Scientist: The target is an HNH domain-containing protein from Xanthomonadaceae: MSNKRLKSLRIRAFHAQSGCCFYCDLPMWLALPNELGLIPRSARPYQCTAEHLIAKQDGGLDVPENIVAAHTRCNQGRHKRQGPAPSPDVFKQLVRKRLAMGRWWPTPPTGTHIGC

The starting antibody Fv, with heavy (HC) and light (LC) chains each numbered sequentially, is: VH: EVQLVESGGGLVQPGGSLKLSCAASGFTFSDSTMNWVRQAPGKGLEWVARILNSYYSYDTYYADSVKDRFTISRDDSKNTAYLQMNNLKTEDTAVYYCARESSTFGGDFAYWGQGTLVTVSS VL: QTVVTQEPSLTVSPGGTVTLTCGSSTGAIEDDDIVNWVQQKPGQAPRGLIGSMNNRLSGTPARFSGSLLGGKAALTLSGVQPEDEAEYYCLLLGDDVDVFGGGTKLTVL

Co-folded model of the target and the binder:
């Protein structure tokens, strides 16, 4: 699997999801932070990443069925843990519940030209 | 490193007022949700109040036991949260902790101060 | 008004395994509920152990694990150490109000 393949899958997922994160359903930036009106210093959490539904460490493959688009923050929140990563459906519920309570994003992303 | 330092505790008579401070460092305070939690002597923890950040219009939430008597506030320019306690009662005697939620997951009470003692007694 | 219920006290031998539970008066705790476990040793400030039901927070030893068990949140300690003697609080987040359980005093004998 090449780095080019994973980048291609990320871009495909981004467009299939209309630029909206798989977990929180809010806008991501793909190429440049100014797509969301962000300055580079604070933009990385909002960047579109390739999210493995089955993690690579668990045998997940770089294939279209296993790759969705998610924010850096949401991707890291699922995988950078001391315990096992929750399933995608469980994690989506966790994120949505925290969003409803104002407890997920310090500053939620907004995109004036993206229908999220 | 994240640090939370409470101050302003002391002895106060019933019906009196006191204002607690929570000085914060080691994180972007203006992005954070801040909480007060108290513990009466020999008792368990009780959540008291929460204040959201400026994006959420500094919305506030209170436990029923303190509603209308306590006011949580913040000054982002000073990296400080406050708890104004009015019309104090003897059952408000407790150690008051401030707590910050994890930057990875909102709602994860990862960081706690050392607490400040409030004693309400004649 | 939500009440969060925990065992008042539990005893475990060093090296043993113990499970603390956390129940809600409003119904079964679900996978998408926000649950914290907080440790407090005598004379010390509280310390966050587990967030989001099962996420070990920074510095939490691997012998601590959180789970959902039969509609209750559970904290399992495997290979208990003498220094684990403490009070353990469950915190259940609501829409407006967050609620602590009464705490479980864990004695290691």
């Amino acid at each position: 699997m090449s780095n080019k393949r994973l980048k291609s899958l990320r871009i495909r997922a981004f467009h299939a999801q209309s630029g909206c994160c798989f977990y929180c359903d809010l806008p991501m930036w793909l190429a440049l932070p100014n797509e969301l009106g962000l300055i580079p210093r604070s933009a990385r959490p909002y960047q579109c990443t390739a999210e493995h539904l089955i993690a690579k460490q668990d045998g997940g493959l770089d294939v279209p069925e296993n790759i969705v688009a998610a924010h850096t923050r949401c991707n890291q929140g699922r995988h950078k843990r001391q315990g096992p990563a929750p399933s995608p459906d469980v994690f989506k519920q966790l994120v949505r519940k925290r969003l409803a309570m104002g407890r997920w994003w310090p500053t939620p992303p907004t995109g004036t030209h993206i229908g999220c | 490193e994240v640090q939370l330092v409470e101050s302003g505790g002391g002895l106060v008579q019933p019906g009196g007022s006191l204002k607690l401070s929570c000085a914060a460092s080691g994180f972007t305070f203006s992005d954070s949700t801040m909480n007060w939690v108290r513990q009466a002597p020999g008792k368990g923890l009780e959540w008291v109040a929460r204040i959201l950040n400026s994006y959420y219009s500094y919305d506030t939430y209170y436990a029923d036991s303190v509603k209308d008597r306590f006011t949580i506030s913040r000054d982002d320019s000073k990296n400080t949260a406050y708890l104004q306690m009015n019309n104090l009662k003897t059952e408000d005697t407790a150690v008051y902790y401030c707590a910050r939620e994890s930057s990875t997951f909102g709602g994860d009470f990862a960081y706690w101060g050392q607490g400040t003692l409030v004693t309400v007694s004649s | 008004q939500t009440v969060v219920t925990q065992e008042p006290s539990l005893t475990v031998s060093p090296g043993g395994t113990v499970t603390l539970t956390c129940g809600s008066s409003t119904g079964a705790i679900e996978d998408d509920d926000i649950v914290n476990w907080v440790q407090q040793k005598p004379g010390q400030a509280p310390r966050g152990l587990i967030g989001s039901m099962n996420n070990r927070l920074s510095g939490t030893p691997a012998r601590f694990s959180g789970s959902l068990l039969g509609g209750k949140a559970a904290l399992t300690l495997s290979g208990v150490q003498p220094e684990d003697e403490a009070e353990y609080y469950c915190l259940l987040l609501g829409d407006d109000v967050d609620v602590f359980g009464g705490g479980t005093k864990l004695t290691v004998l």

Colleague: Every structure and binding outcome here is computed rather than measured.

Scientist: Tell me plainly whether HC Ser103 to Asp with HC Gly107 to Thr helps or harms binding.

Colleague: It is predicted to help, and the pair becomes the baseline. Asp, like Ser, only grazes target Arg73, while Thr rests against target Arg103, which Gly hardly reached. That added packing may explain the gain, but this step doesn't separate the substitutions.

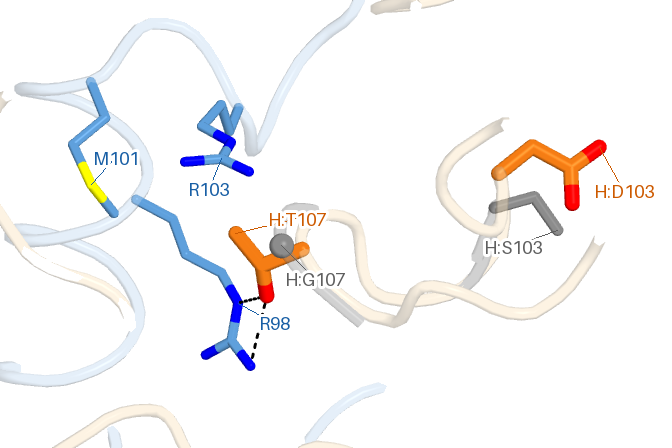
HC Ser103 to Asp and Gly107 to Thr, with old side chains gray, new ones orange, and target Arg98, Met101 and Arg103 blue. Each close-up shows one of several predicted models, with close polar atoms joined by dashes; the text follows the consensus of the predictions, so the two can differ.

Scientist: Does LC Ile34 to Leu retain, exceed or fall short of the baseline's binding?

Colleague: It exceeds it in the predictions and is carried forward. Both side chains lie against target Arg98 and Met101, so their contacts don't explain the difference. Leucine's branching may simply fit better. Elsewhere, HC Tyr55 gains contact with target Thr107.

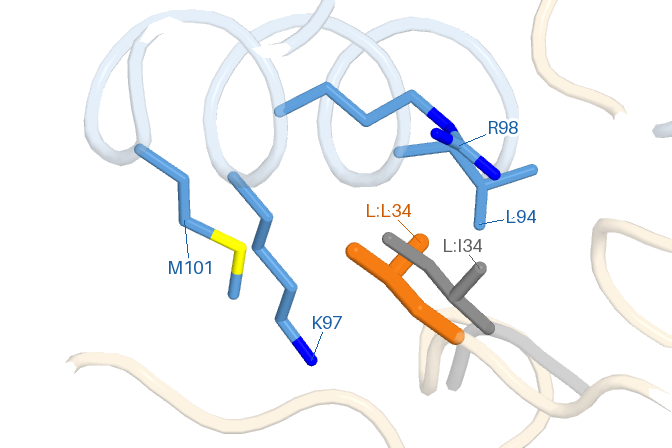
LC Ile34 to Leu, with target Leu94, Lys97, Arg98 and Met101.

Scientist: Characterise the outcome of HC Asp103 to Ser with LC Asp96 to Glu.

Colleague: Predicted binding is about unchanged, so the baseline stays. Ser brushes target Pro106 instead of Arg73, and Glu just reaches target Met101, where Asp had no steady partner. The binder shifts, gaining packing at target Leu99 and Arg81 but losing it at Gln76 and Gly77, perhaps an even trade.

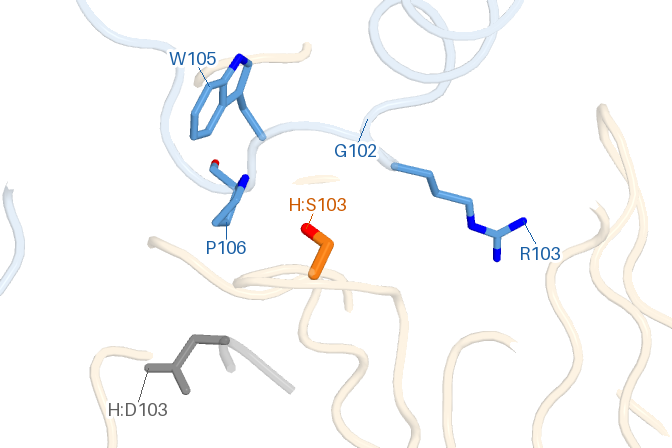
HC Asp103 to Ser, with the old binder overlaid on the new pose, beside target Gly102, Arg103, Trp105 and Pro106.

Scientist: What do HC Tyr56 to Val and HC Phe109 to Asp do to binding?

Colleague: They greatly weaken predicted binding, and the binder can't be placed reliably. In the baseline, Tyr56 lies against target Gly102 and Pro108 and hydrogen-bonds to the Trp105 backbone, a bond valine's side chain cannot make. Phe109 only skims target Arg103 but may support its own loop. Either loss could be responsible.

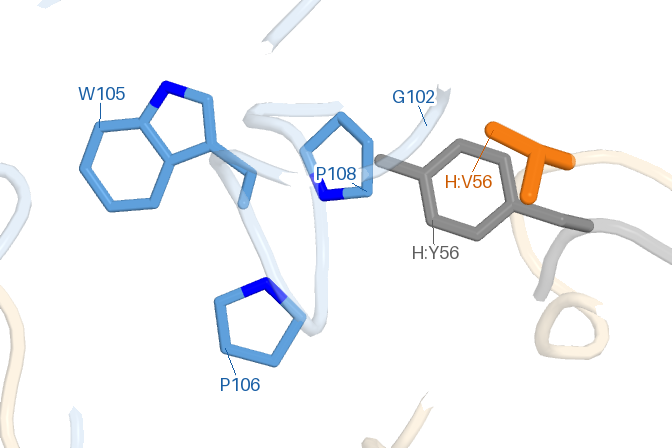
HC Tyr56 to Val, with target Gly102, Trp105, Pro106 and Pro108.

Scientist: Does combining HC Asp103 to Ser, LC Met53 to Arg and LC Asp96 to Glu help or harm?

Colleague: It helps predicted binding, and all three enter the baseline. In a shifted pose, Ser103 leaves target Arg73 to settle against Pro106, while Glu96 has no steady partner. Arg53 lightly touches target Gln76, Gly77 and Lys80, where Met made no lasting contact. The other two substitutions were neutral as a pair, so Arg53 appears to make the difference. It may act indirectly, since LC Asp31 now hydrogen-bonds to the backbone of target Gln82.

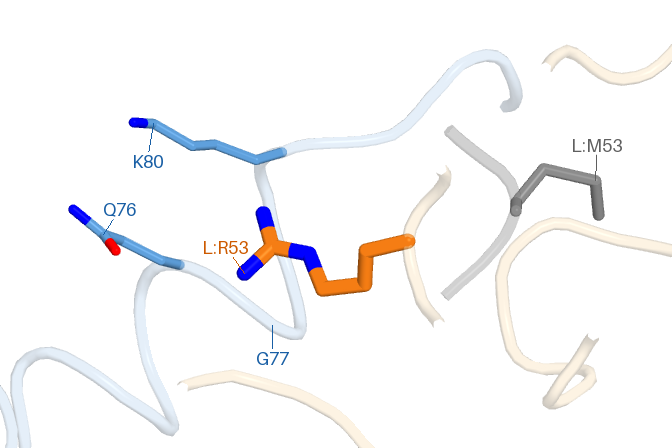
LC Met53 to Arg, with the old binder overlaid on the new pose, beside target Gln76, Gly77 and Lys80.

Scientist: How does a variant with HC Tyr56 to Leu, HC Phe105 to Pro and LC Leu34 to Phe compare with that baseline?

Colleague: Its modelled binding falls far short, in a different pose. Leu56 loses tyrosine's hydrogen bond and meets target Ala100 and Met101. Pro105 grazes target Pro106, away from phenylalanine's place near Arg73, and Phe34 moves from target Arg98 to the stretch from Gly102 to Pro106. No single substitution can be blamed.

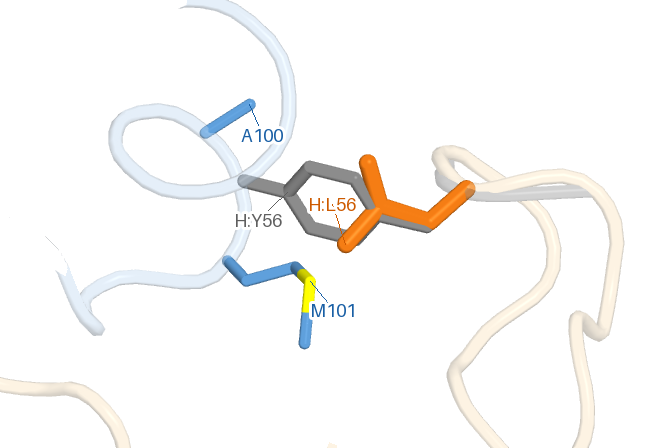
HC Tyr56 to Leu, with the old binder overlaid on the new pose, beside target Ala100 and Met101.

Scientist: Characterise the effect of LC Asp32 to Trp with LC Gly94 to Glu.

Colleague: Predicted binding is impaired. Trp adds packing against target Pro86 but gives up aspartate's salt bridge to target Arg81. Glu keeps the backbone hydrogen bond that Gly made to target Arg103. The lost charge pair is a plausible cause, though replacing a flexible glycine could also cost something.

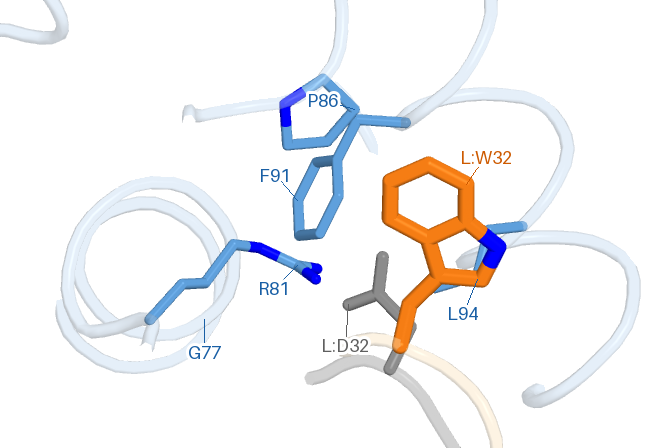
LC Asp32 to Trp, with target Arg81, Pro86, Phe91 and Leu94.

Scientist: What happens with LC Leu34 to Ile, LC Leu93 to Asp and LC Asp95 to Tyr?

Colleague: Binding is expected to weaken. Ile34 still meets target Arg98, and Asp93 adds a salt bridge to target Arg103. Tyr95 touches more of the target but forfeits the salt bridge to its Lys97. That loss, the cost of burying Asp93, or the return to the previously less favored Ile may outweigh the new contacts.

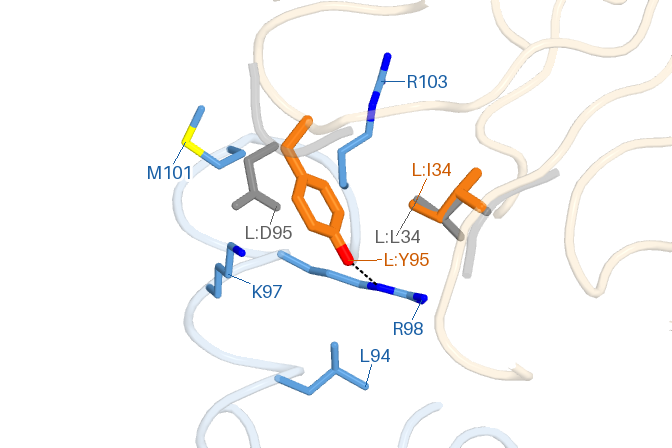
LC Asp95 to Tyr and Leu34 to Ile, with target Lys97, Arg98, Met101 and Arg103.

Scientist: Tell me whether LC Leu34 to Tyr with LC Leu93 to Val helps or harms.

Colleague: Neither, really, by prediction, so the baseline stands. Tyr34 keeps leucine's contact with target Arg98 and adds hydrogen bonds to target Arg73 and the Arg103 backbone. The shorter Val93 loses most of leucine's packing against that same Arg103.

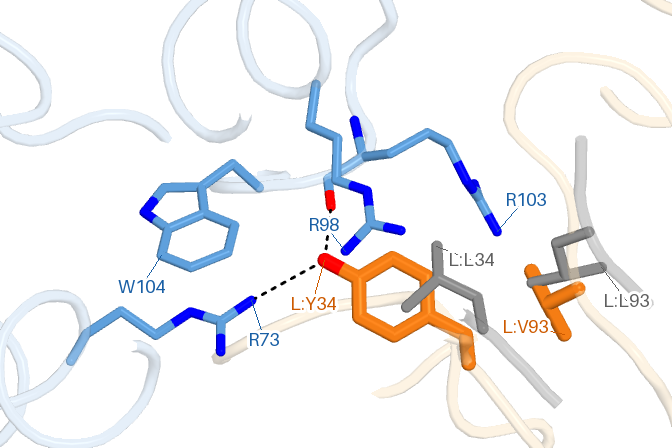
LC Leu34 to Tyr and Leu93 to Val, with target Arg73, Arg98, Arg103 and Trp104.

Scientist: Does LC Leu93 to Val alone retain, exceed or fall short of baseline binding?

Colleague: It is predicted to fall short. Val again scarcely reaches target Arg103, and LC Gly94 loses its backbone hydrogen bond to that residue. This suggests that leucine's reach matters, and that Tyr34 compensated in the previous step.

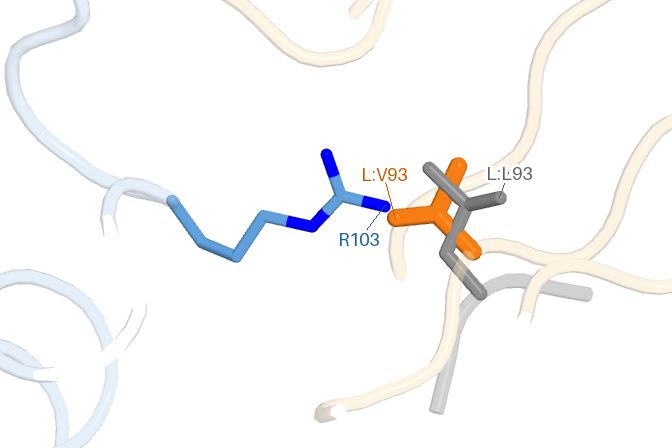
LC Leu93 to Val, with target Arg103.

Scientist: How would you characterise HC Tyr56 to Asp, HC Phe109 to Ile and LC Arg53 to Asn together?

Colleague: Computed binding is severely impaired, with no dependable pose to inspect. Phe109 and Arg53 touch the target only lightly in the baseline, whereas Tyr56 has a broad footing that a small, charged Asp is unlikely to reproduce. Its loss is a reasonable suspect, but isn't isolated.

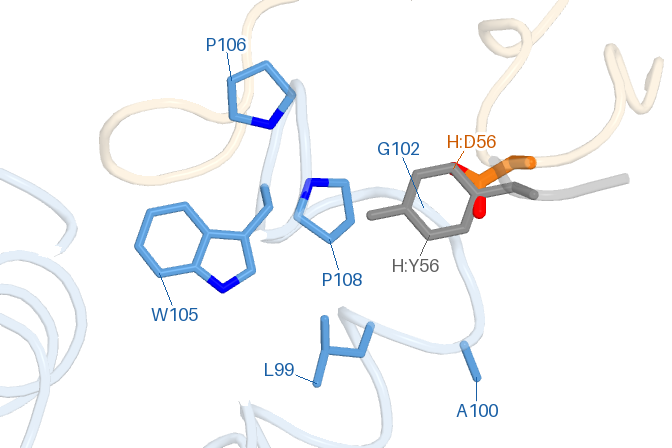
HC Tyr56 to Asp, with target Leu99, Gly102, Trp105 and Pro108.

Scientist: What do HC Asp31 to Gln, LC Asp32 to Tyr and LC Leu93 to Trp do?

Colleague: They weaken modelled binding. Gln31 stays peripheral, and Trp93 still lies against target Arg103. As the pose shifts, Tyr32 loses aspartate's hold on target Arg81, Leu94 and Arg98. Neighbouring LC aspartates form new salt bridges, apparently without making up the difference.

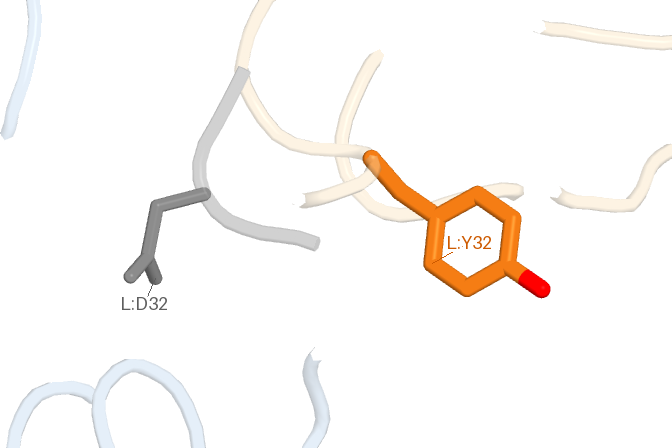
LC Asp32 to Tyr, with the old binder overlaid on the new pose and no target residue near enough to draw.

Scientist: Do HC Phe105 to Asn, LC Arg53 to Tyr and LC Asp95 to Arg help or harm?

Colleague: They harm predicted binding. Asn105, like Phe, makes only glancing contact, and Tyr53 trades light touches for packing and a hydrogen bond with target Arg81. Arg95 loses the salt bridge to target Lys97 and most contact with Met101. Reversing a charge beside this basic helix may be the main cost.

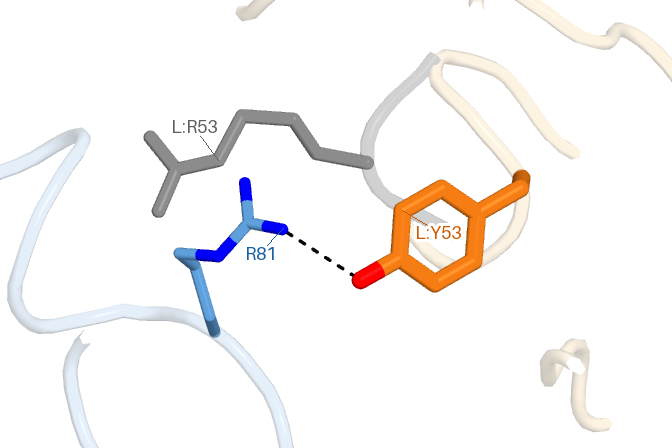
LC Arg53 to Tyr, with the old binder overlaid on the new pose, beside target Arg81.

Scientist: Determine how HC Arg50 to Lys, HC Tyr55 to Trp and LC Leu34 to Phe compare with the baseline.

Colleague: Together they fall short in predicted binding. Trp55 extends its contacts to target Thr110, and Phe34 to target Trp104. Lys50 keeps a positive charge near target Arg103 but loses arginine's packing there, perhaps leaving repulsion with less to offset it. HC Ser103 also loses its packing against target Pro106.

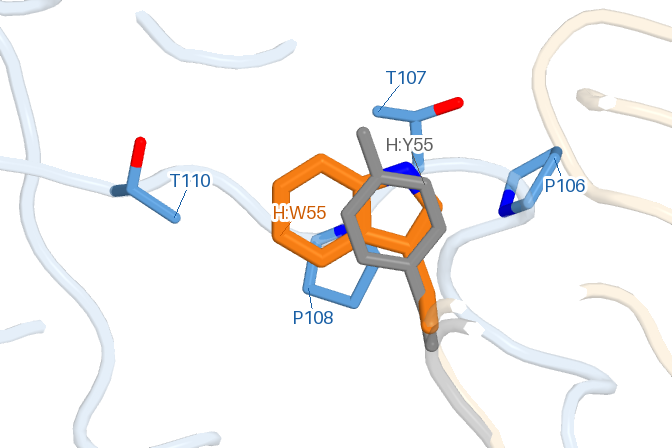
HC Tyr55 to Trp, with target Pro106, Thr107, Pro108 and Thr110.

Scientist: Which design comes out best?

Colleague: The baseline from the fifth step, with a confidently modelled interface and far better predicted binding than the start. It carries HC Gly107 to Thr, LC Ile34 to Leu, LC Met53 to Arg and LC Asp96 to Glu: VH: EVQLVESGGGLVQPGGSLKLSCAASGFTFSDSTMNWVRQAPGKGLEWVARILNSYYSYDTYYADSVKDRFTISRDDSKNTAYLQMNNLKTEDTAVYYCARESSTFGTDFAYWGQGTLVTVSS VL: QTVVTQEPSLTVSPGGTVTLTCGSSTGAIEDDDLVNWVQQKPGQAPRGLIGSRNNRLSGTPARFSGSLLGGKAALTLSGVQPEDEAEYYCLLLGDEVDVFGGGTKLTVL

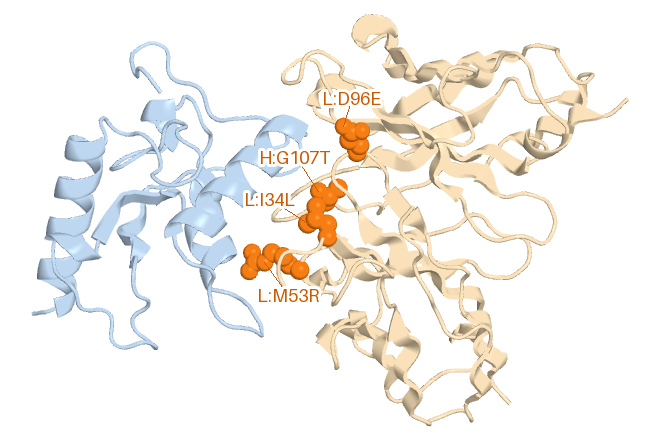
The whole final complex, with the target pale blue, the binder pale orange and side chains that differ from the start as orange spheres.

Scientist: What does this target want from a binder?

Colleague: The predictions favor acidic side chains facing its basic ones: LC Asp32 at target Arg81, LC Asp95 at target Lys97, and HC Glu101 and LC Asp98 at target Arg103. They also favor packing against its arginines, with LC Leu93 and HC Arg50 on target Arg103 and LC Leu34 on target Arg98. HC Tyr55 and Tyr56 supply aromatic surfaces around target Pro108, and Tyr56 adds a hydrogen bond to the target backbone. LC Arg53 is favored over Met despite its charge and light contact.

They argue against shortening LC Leu93 to Val on its own. Less certainly, because the substitutions came in groups, they argue against replacing HC Tyr56 or giving up the acids at LC positions 32 and 95, even for larger residues that touch more of the target.